# Substitutions in a minibinder designed against a Bacteroidota L-rhamnose 1-epimerase

Target sequence: MKRVGMVTGIRPEKIAYYKELHAATWQGVLKKIHEANIRNYTIYLKQIDTAYYLFSHYEYIGTDYESDMKKIAADSVTQRWWRETAPCQLPLPEAAAKGETWTAMEEVFHAD

Starting minibinder, 63 residues: SKLSEEQIKEAKESYKFFKQKYQEVEEEIEENPDDPSKERYLQRMAYVYGSKIKMYEMLLAQA

Modelled complex:
């Protein structure tokens, strides 16, 4: 099992829409997340100073992370979902330099 | 494995979408020449949209 923690920024004017999207996350998106061996997926929102951030965490229980991520990226419902979420998000400089939306965070503690 | 017709259709839509978003960000940068922090912000978004465009180009080229 792999634990994944990530952070990205969010545009203040898109916060309400982002919350609306996730209050009724599309069933096809939830299905693909589950099929990709992702469990206990949570996203938190926090304002730090004048900026807003999304902090996500999930557990990955699969055996081939890259293969599972490629399947998600190819999925048509997921692609439609990303067209709604991507304009809301503001990548941190490290992630943007790699052409990625989310920045990986270092795990410093875990207890079962 | 080979993309389905539905996956190809959606990849074309994603390509068009991110090309448009990229153009909108580039225009916003040009409209705000005296705001360096906003320009850096928008450049990060443009970079990610450009990466998405390239990904869909490659995906469609293999279809």

The site on the L-rhamnose 1-epimerase comprised a largely helical stretch from K70 to P87, the following segment through T101, and a patch around R11. In the starting design, binder helix 1 lay along target S76, Q79, R80, R83, A86 and P87. Helix 2 met target L90, P91, P93, A96 and G99 and also reached R11 and Q79.

All structures and binding outcomes described here were computed, and none was measured experimentally. Each candidate carried one substitution and was compared with the incumbent, the best design up to that point.

## L3Y

Binder L3, in the N-terminal loop, only grazed target A74. Replacing it with tyrosine was predicted to improve binding, and this candidate became the incumbent. Y3 rested against A74, while binder M55 gained contact with target A73 and binder Y56 hydrogen-bonded to the A73 backbone. The broad ring probably covered this small nonpolar patch better than leucine.

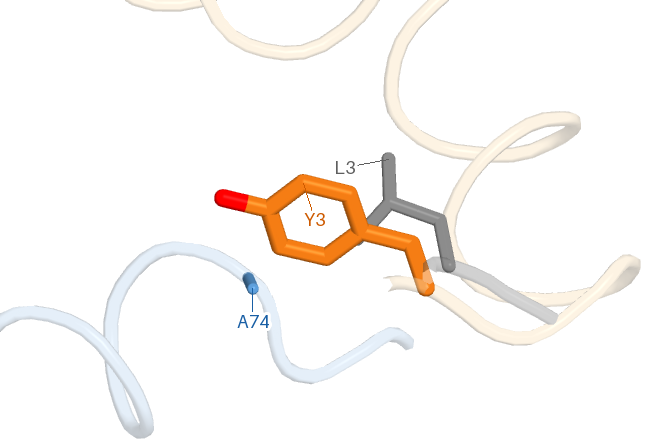
L3Y near target A74, with the old side chain in gray, the new one in orange and target residues in blue. Each close-up shows one of several predicted models, with close polar atoms joined by dashes; the text goes by what most predictions agree on, which may be fewer bonds.

## Q7R

Q7, in binder helix 1, also lay against target A74. The arginine candidate came out far behind in the prediction and was discarded. It yielded no reliable bound arrangement, so any explanation is tentative, but a longer, charged side chain may have fitted poorly here.

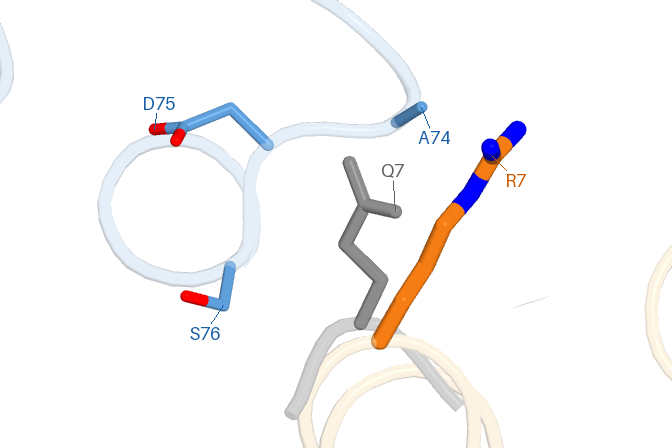
Q7R with target A74, D75 and S76.

## F17H

Histidine was placed at helix 1 position 17, where phenylalanine had contacted target R83 and P87. The substitution was predicted to impair binding, and F17 stayed. H17 still touched R83 and hydrogen-bonded to its backbone, but the P87 contact disappeared, as did the links from binder M55 and Y56 to target A73. A smaller, more polar ring was probably a poorer partner for proline.

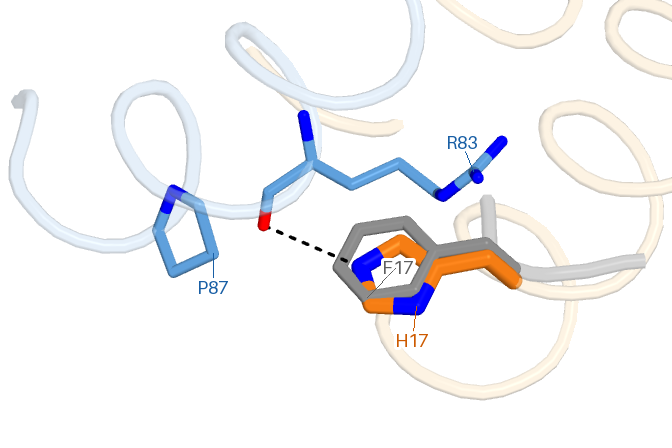
F17H beside target R83 and P87.

## S51I

In binder helix 2, S51 touched target G99 and hydrogen-bonded to its backbone. Isoleucine came out ahead in the prediction and was carried forward. I51 gave up the hydrogen bond but spread across target G99, E100 and T101. Binder Y47, V48 and K52 gained interactions with target A96, A86 and W82, respectively, although E10, K21 and R44 lost some of theirs. Broader nonpolar coverage of the loop apparently outweighed these losses.

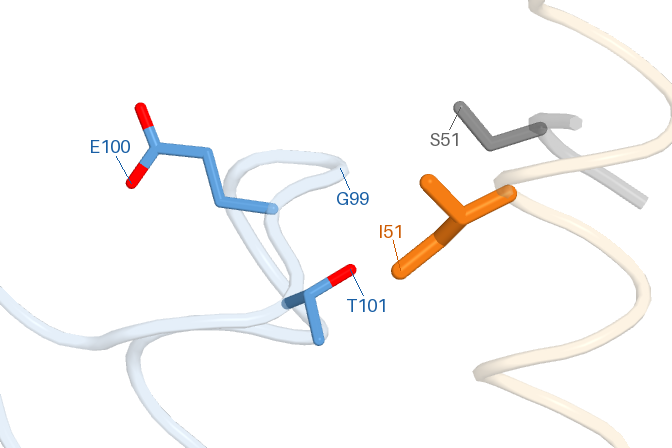
S51I against target G99, E100 and T101.

## Q62E

Q62, near the end of binder helix 2, had no persistent contact with the target. Glutamate at this position was predicted to improve binding and joined the incumbent. E62 made no lasting contact either, so the contacts did not explain the gain.

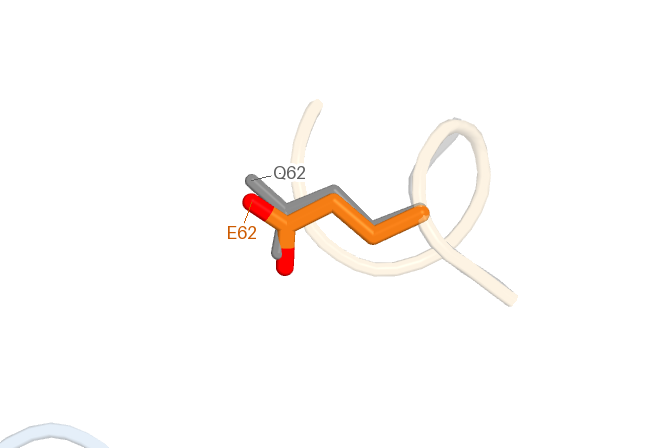
Q62E, with no target residue close enough to be drawn.

## Y41K

Y41 of binder helix 2 leaned on target L90. With lysine in its place, predicted binding was essentially unchanged, and the incumbent kept Y41. K41 formed a salt bridge with target E13 instead, suggesting that the ionic interaction roughly compensated for the lost hydrophobic one.

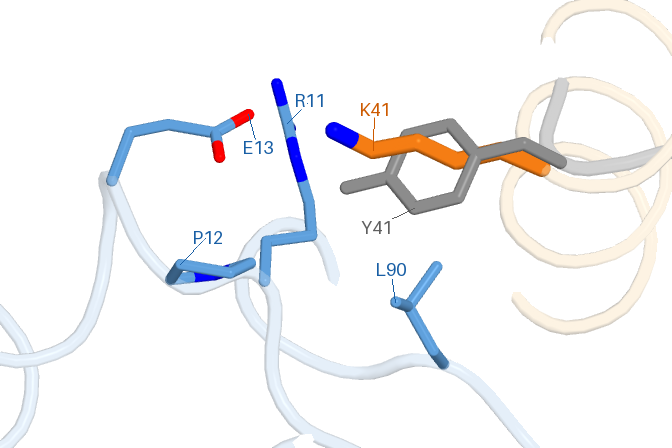
Y41K among target R11, P12, E13 and L90.

## S14Y

Binder S14, in helix 1, hydrogen-bonded to target Q79 and R83. A tyrosine here was predicted to impair binding severely and was not retained. The complex could not be modelled with confidence. Serine had probably occupied a tight polar space that could not accommodate an aromatic ring.

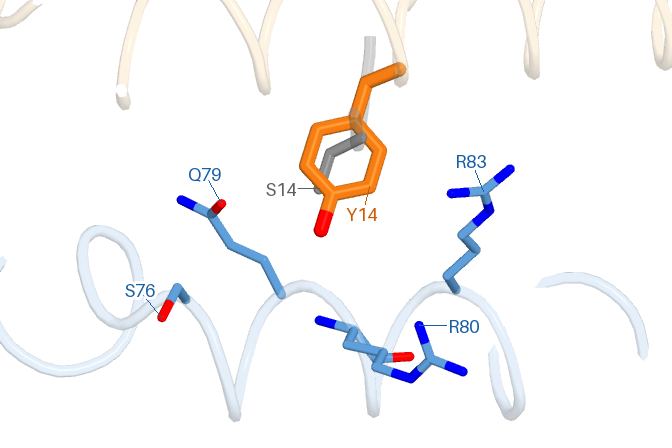
S14Y with target S76, Q79, R80 and R83.

## F17E

This candidate put glutamate in place of binder F17, the ring lying against target R83 and P87. It came out far behind in the prediction, leaving the incumbent in place. No dependable binding mode emerged, despite the possibility of pairing with R83. Together with F17H, the result suggested that nonpolar surface mattered more here than polar complementarity.

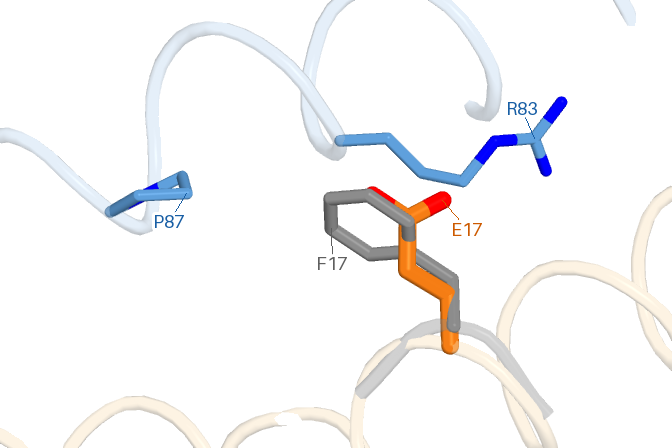
F17E beside target R83 and P87.

## Y56S

Y56, in binder helix 2, contacted target A73 and Q79 and hydrogen-bonded to the A73 backbone. Shortening it to serine was predicted to impair binding greatly, so tyrosine remained. S56 had no stable target contact, and the binder shifted. Binder Y3 and Q7 left target A74, and new interactions, including a salt bridge from binder E28 to target R11, did not compensate. The ring had probably helped seat this end of the binder.

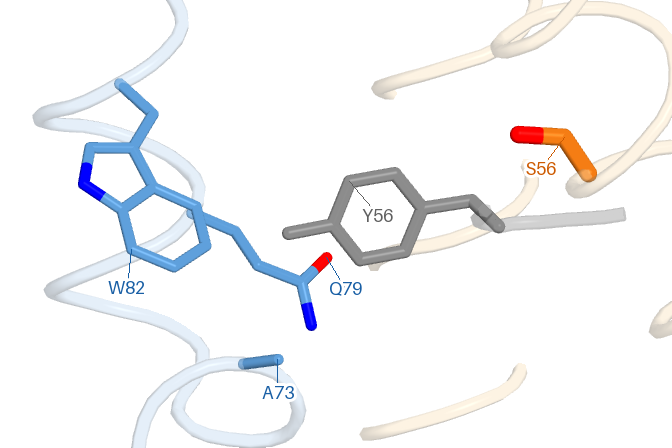
Y56S near target A73, Q79 and W82.

## R44Y

R44 of binder helix 2 lay along target L90 and hydrogen-bonded to the backbone of L90 and P91. The prediction put the tyrosine candidate far behind, and it was dropped. No trustworthy complex was obtained, possibly because a wide, rigid ring could not follow the target loop as a flexible side chain could.

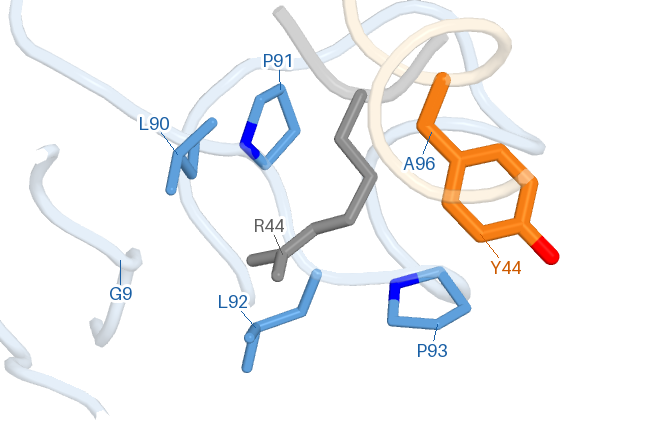
R44Y with target G9, L90, P91, L92, P93 and A96.

## Y56F

Phenylalanine removed only the hydroxyl of binder Y56, which touched target A73 and Q79 and hydrogen-bonded to the A73 backbone. The candidate came out about level in the prediction and did not displace the incumbent. F56 lost A73 but contacted target Q79 and W82. Set against Y56S, this implied that the ring mattered and the hydrogen bond was dispensable.

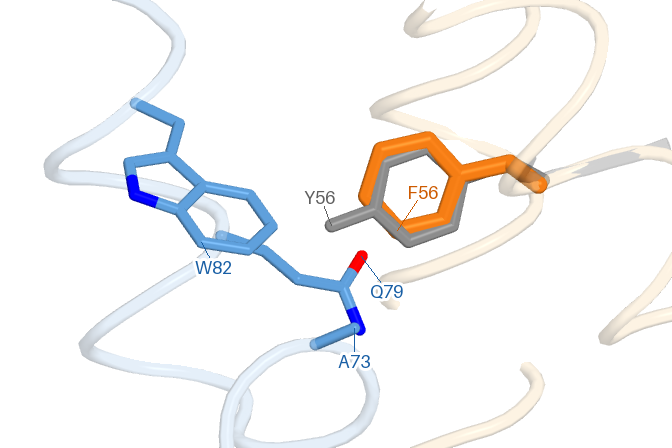
Y56F near target A73, Q79 and W82.

## E10F

In helix 1, binder E10 contacted target S76, Q79 and R80 and formed a salt bridge with R83. Exchanging it for phenylalanine was predicted to impair binding sharply, and E10 was kept. F10 still touched S76 and R80, and its backbone hydrogen-bonded to R83. Binder E13 took up a salt bridge with R83, while binder F17 lost target P87. The arginine-rich surface probably favored an acid at position 10, for which a neighboring glutamate could not stand in.

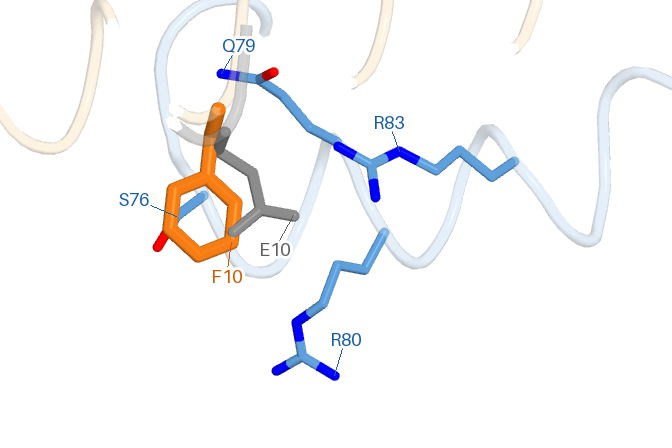
E10F facing target S76, Q79, R80 and R83.

## F18E

Binder F18, also in helix 1, rested on target R83 and A86. Its glutamate replacement fell far behind in the prediction and was set aside. The binder could not be placed reliably. A likely cause was the loss of hydrophobic cover over A86 and the aliphatic part of R83, combined with the cost of partly burying a charge.

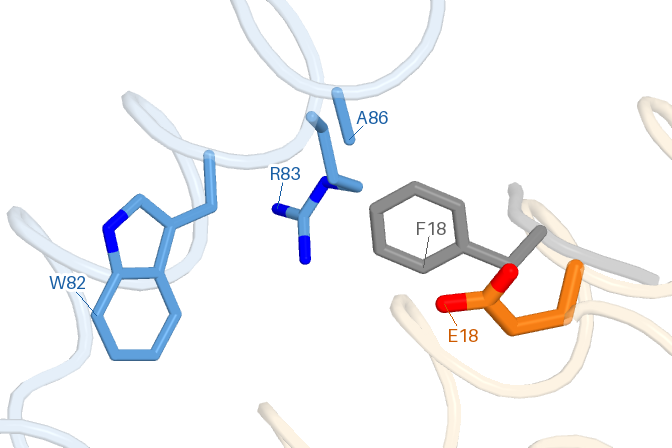
F18E near target W82, R83 and A86.

## M55L

M55 of binder helix 2 touched target W82 in the incumbent. Leucine was predicted to improve binding and was adopted. L55 contacted target A73 instead, and binder I51 gained target P91 and A96. Binder K2 also approached target K70, a potentially repulsive pairing. The more compact, less flexible leucine may have let helix 2 settle more closely against the target.

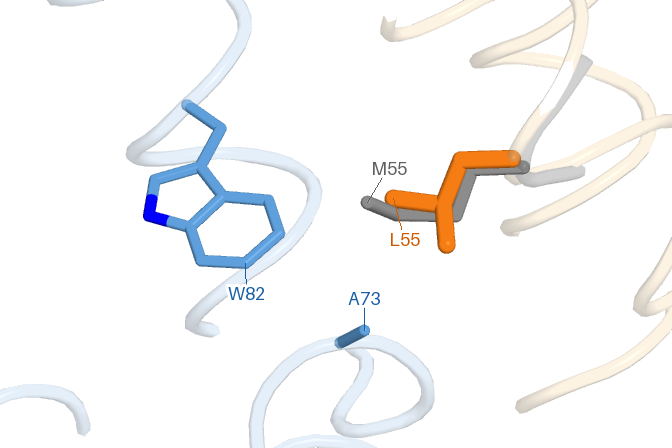
M55L with target A73 and W82.

## A11I

Binder A11, in helix 1, hydrogen-bonded to target Q79 through its backbone. With isoleucine there, the candidate came out far behind in the prediction, and alanine was retained. The backbone bond survived, but binder E6 lost target S76 and binder Q7 lost target A74. New links from binder L59 to target A73 and binder E62 to target K70 did not offset this. The branched side chain probably pushed the start of helix 1 away.

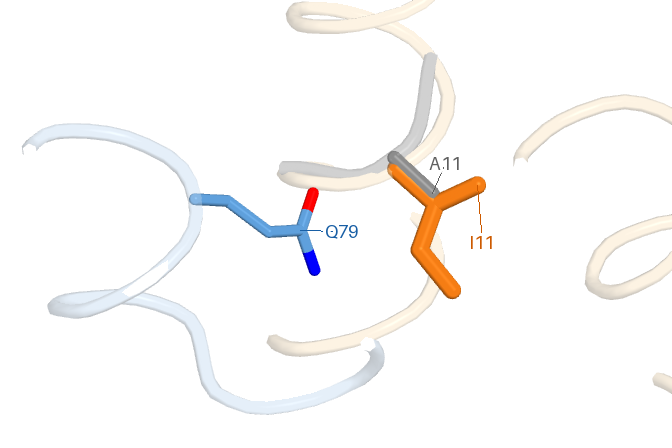
A11I next to target Q79.

## Y3N

Asparagine replaced binder Y3, the loop residue covering target A74. This was predicted to impair binding substantially, and Y3 stayed. N3 held no lasting contact, and the backbones of binder E6 and Q7 lost hydrogen bonds to target S76 and Q79, although binder E62 paired with target K70. As with L3Y, a large side chain over A74 appeared to steady the binder's N-terminal end.

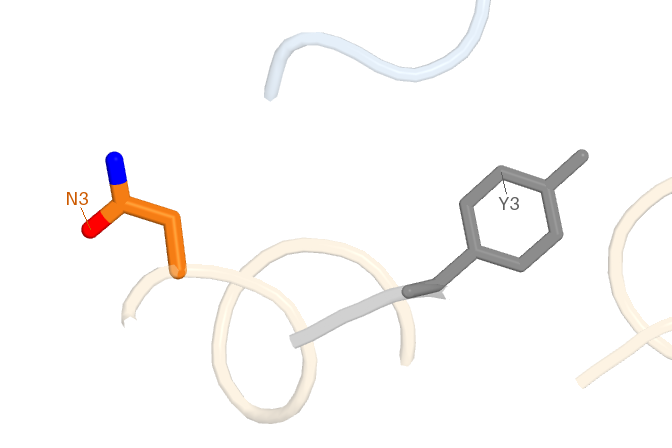
Y3N, with the old binder laid onto the new pose and no target residue close enough to be drawn.

## R44Q

Glutamine was substituted for binder R44, which contacted target L90 and hydrogen-bonded to the L90 and P91 backbone. Predicted binding hardly moved, and the incumbent kept arginine. Q44 only brushed L90 and P91. The arginine's hydrogen bonds therefore seemed expendable, pointing to ring shape as the likelier problem in R44Y.

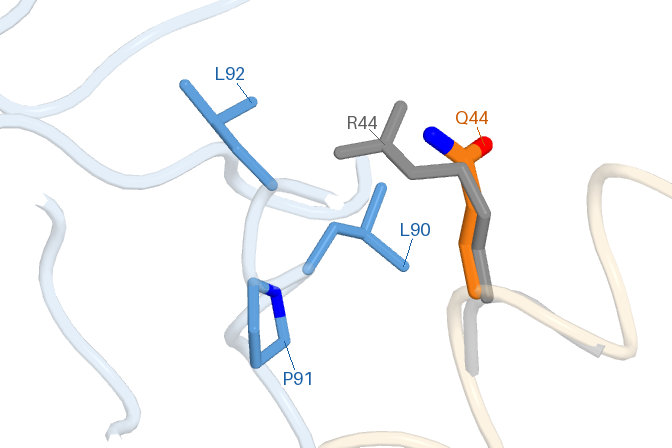
R44Q along target L90, P91 and L92.

## V48I

V48, in binder helix 2, contacted target A86 and P91. Isoleucine came out roughly even in the prediction and was not carried forward. I48 kept those contacts and added target Q89 and T101, while binder K52 lost A86. The extra carbon may have redistributed contact without improving the overall fit.

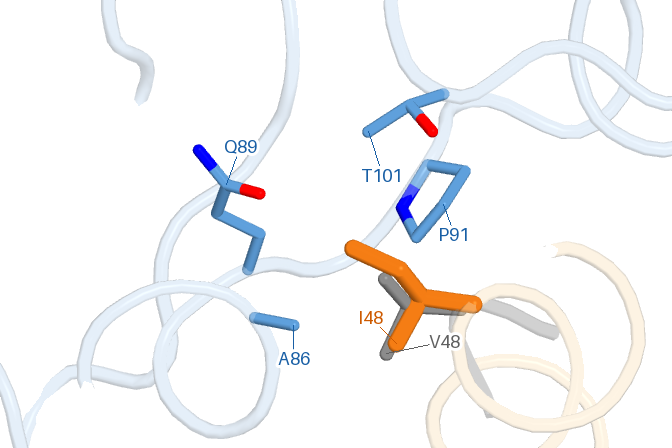
V48I among target A86, Q89, P91 and T101.

## Final design and target preferences

The best design combined L3Y, S51I, Q62E and M55L. It came out far ahead of the starting design in the prediction, and its interface was modelled with confidence.

Final sequence: SKYSEEQIKEAKESYKFFKQKYQEVEEEIEENPDDPSKERYLQRMAYVYGIKIKLYEMLLAEA

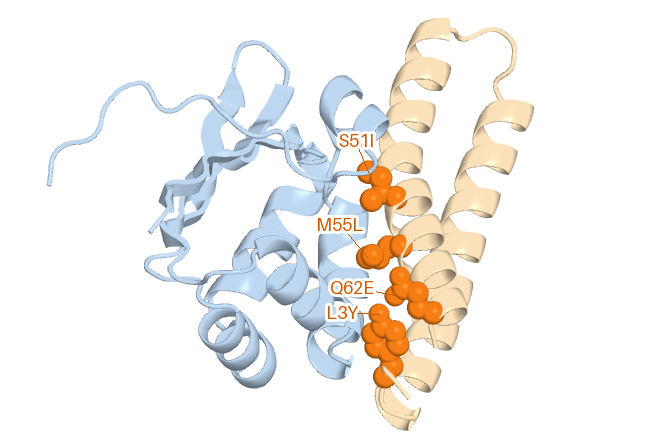
The final complex, with the target in pale blue, the binder in pale orange and side chains that differ from the start as orange spheres.

Along binder helix 1, the predictions favored an acid at position 10 facing target R80 and R83, small residues at 11 and 14 beside target Q79, and nonpolar aromatic rings at 17 and 18 over target R83, A86 and P87. Near target A73, A74 and Q79, they favored tyrosine at binder position 3, glutamine over arginine at 7, leucine at 55, and either tyrosine or phenylalanine at 56. Isoleucine at binder position 51 suited the target segment around G99, and glutamate at 62 was preferred for reasons that remained unclear.

Binder positions 41, 44 and 48 tolerated lysine, glutamine and isoleucine, respectively, without predicted gain. The changes to avoid, according to the predictions, were added bulk at 11 or 14, an aromatic ring at 10 or 44, and smaller polar or acidic replacements for the rings at 3, 17, 18 and 56.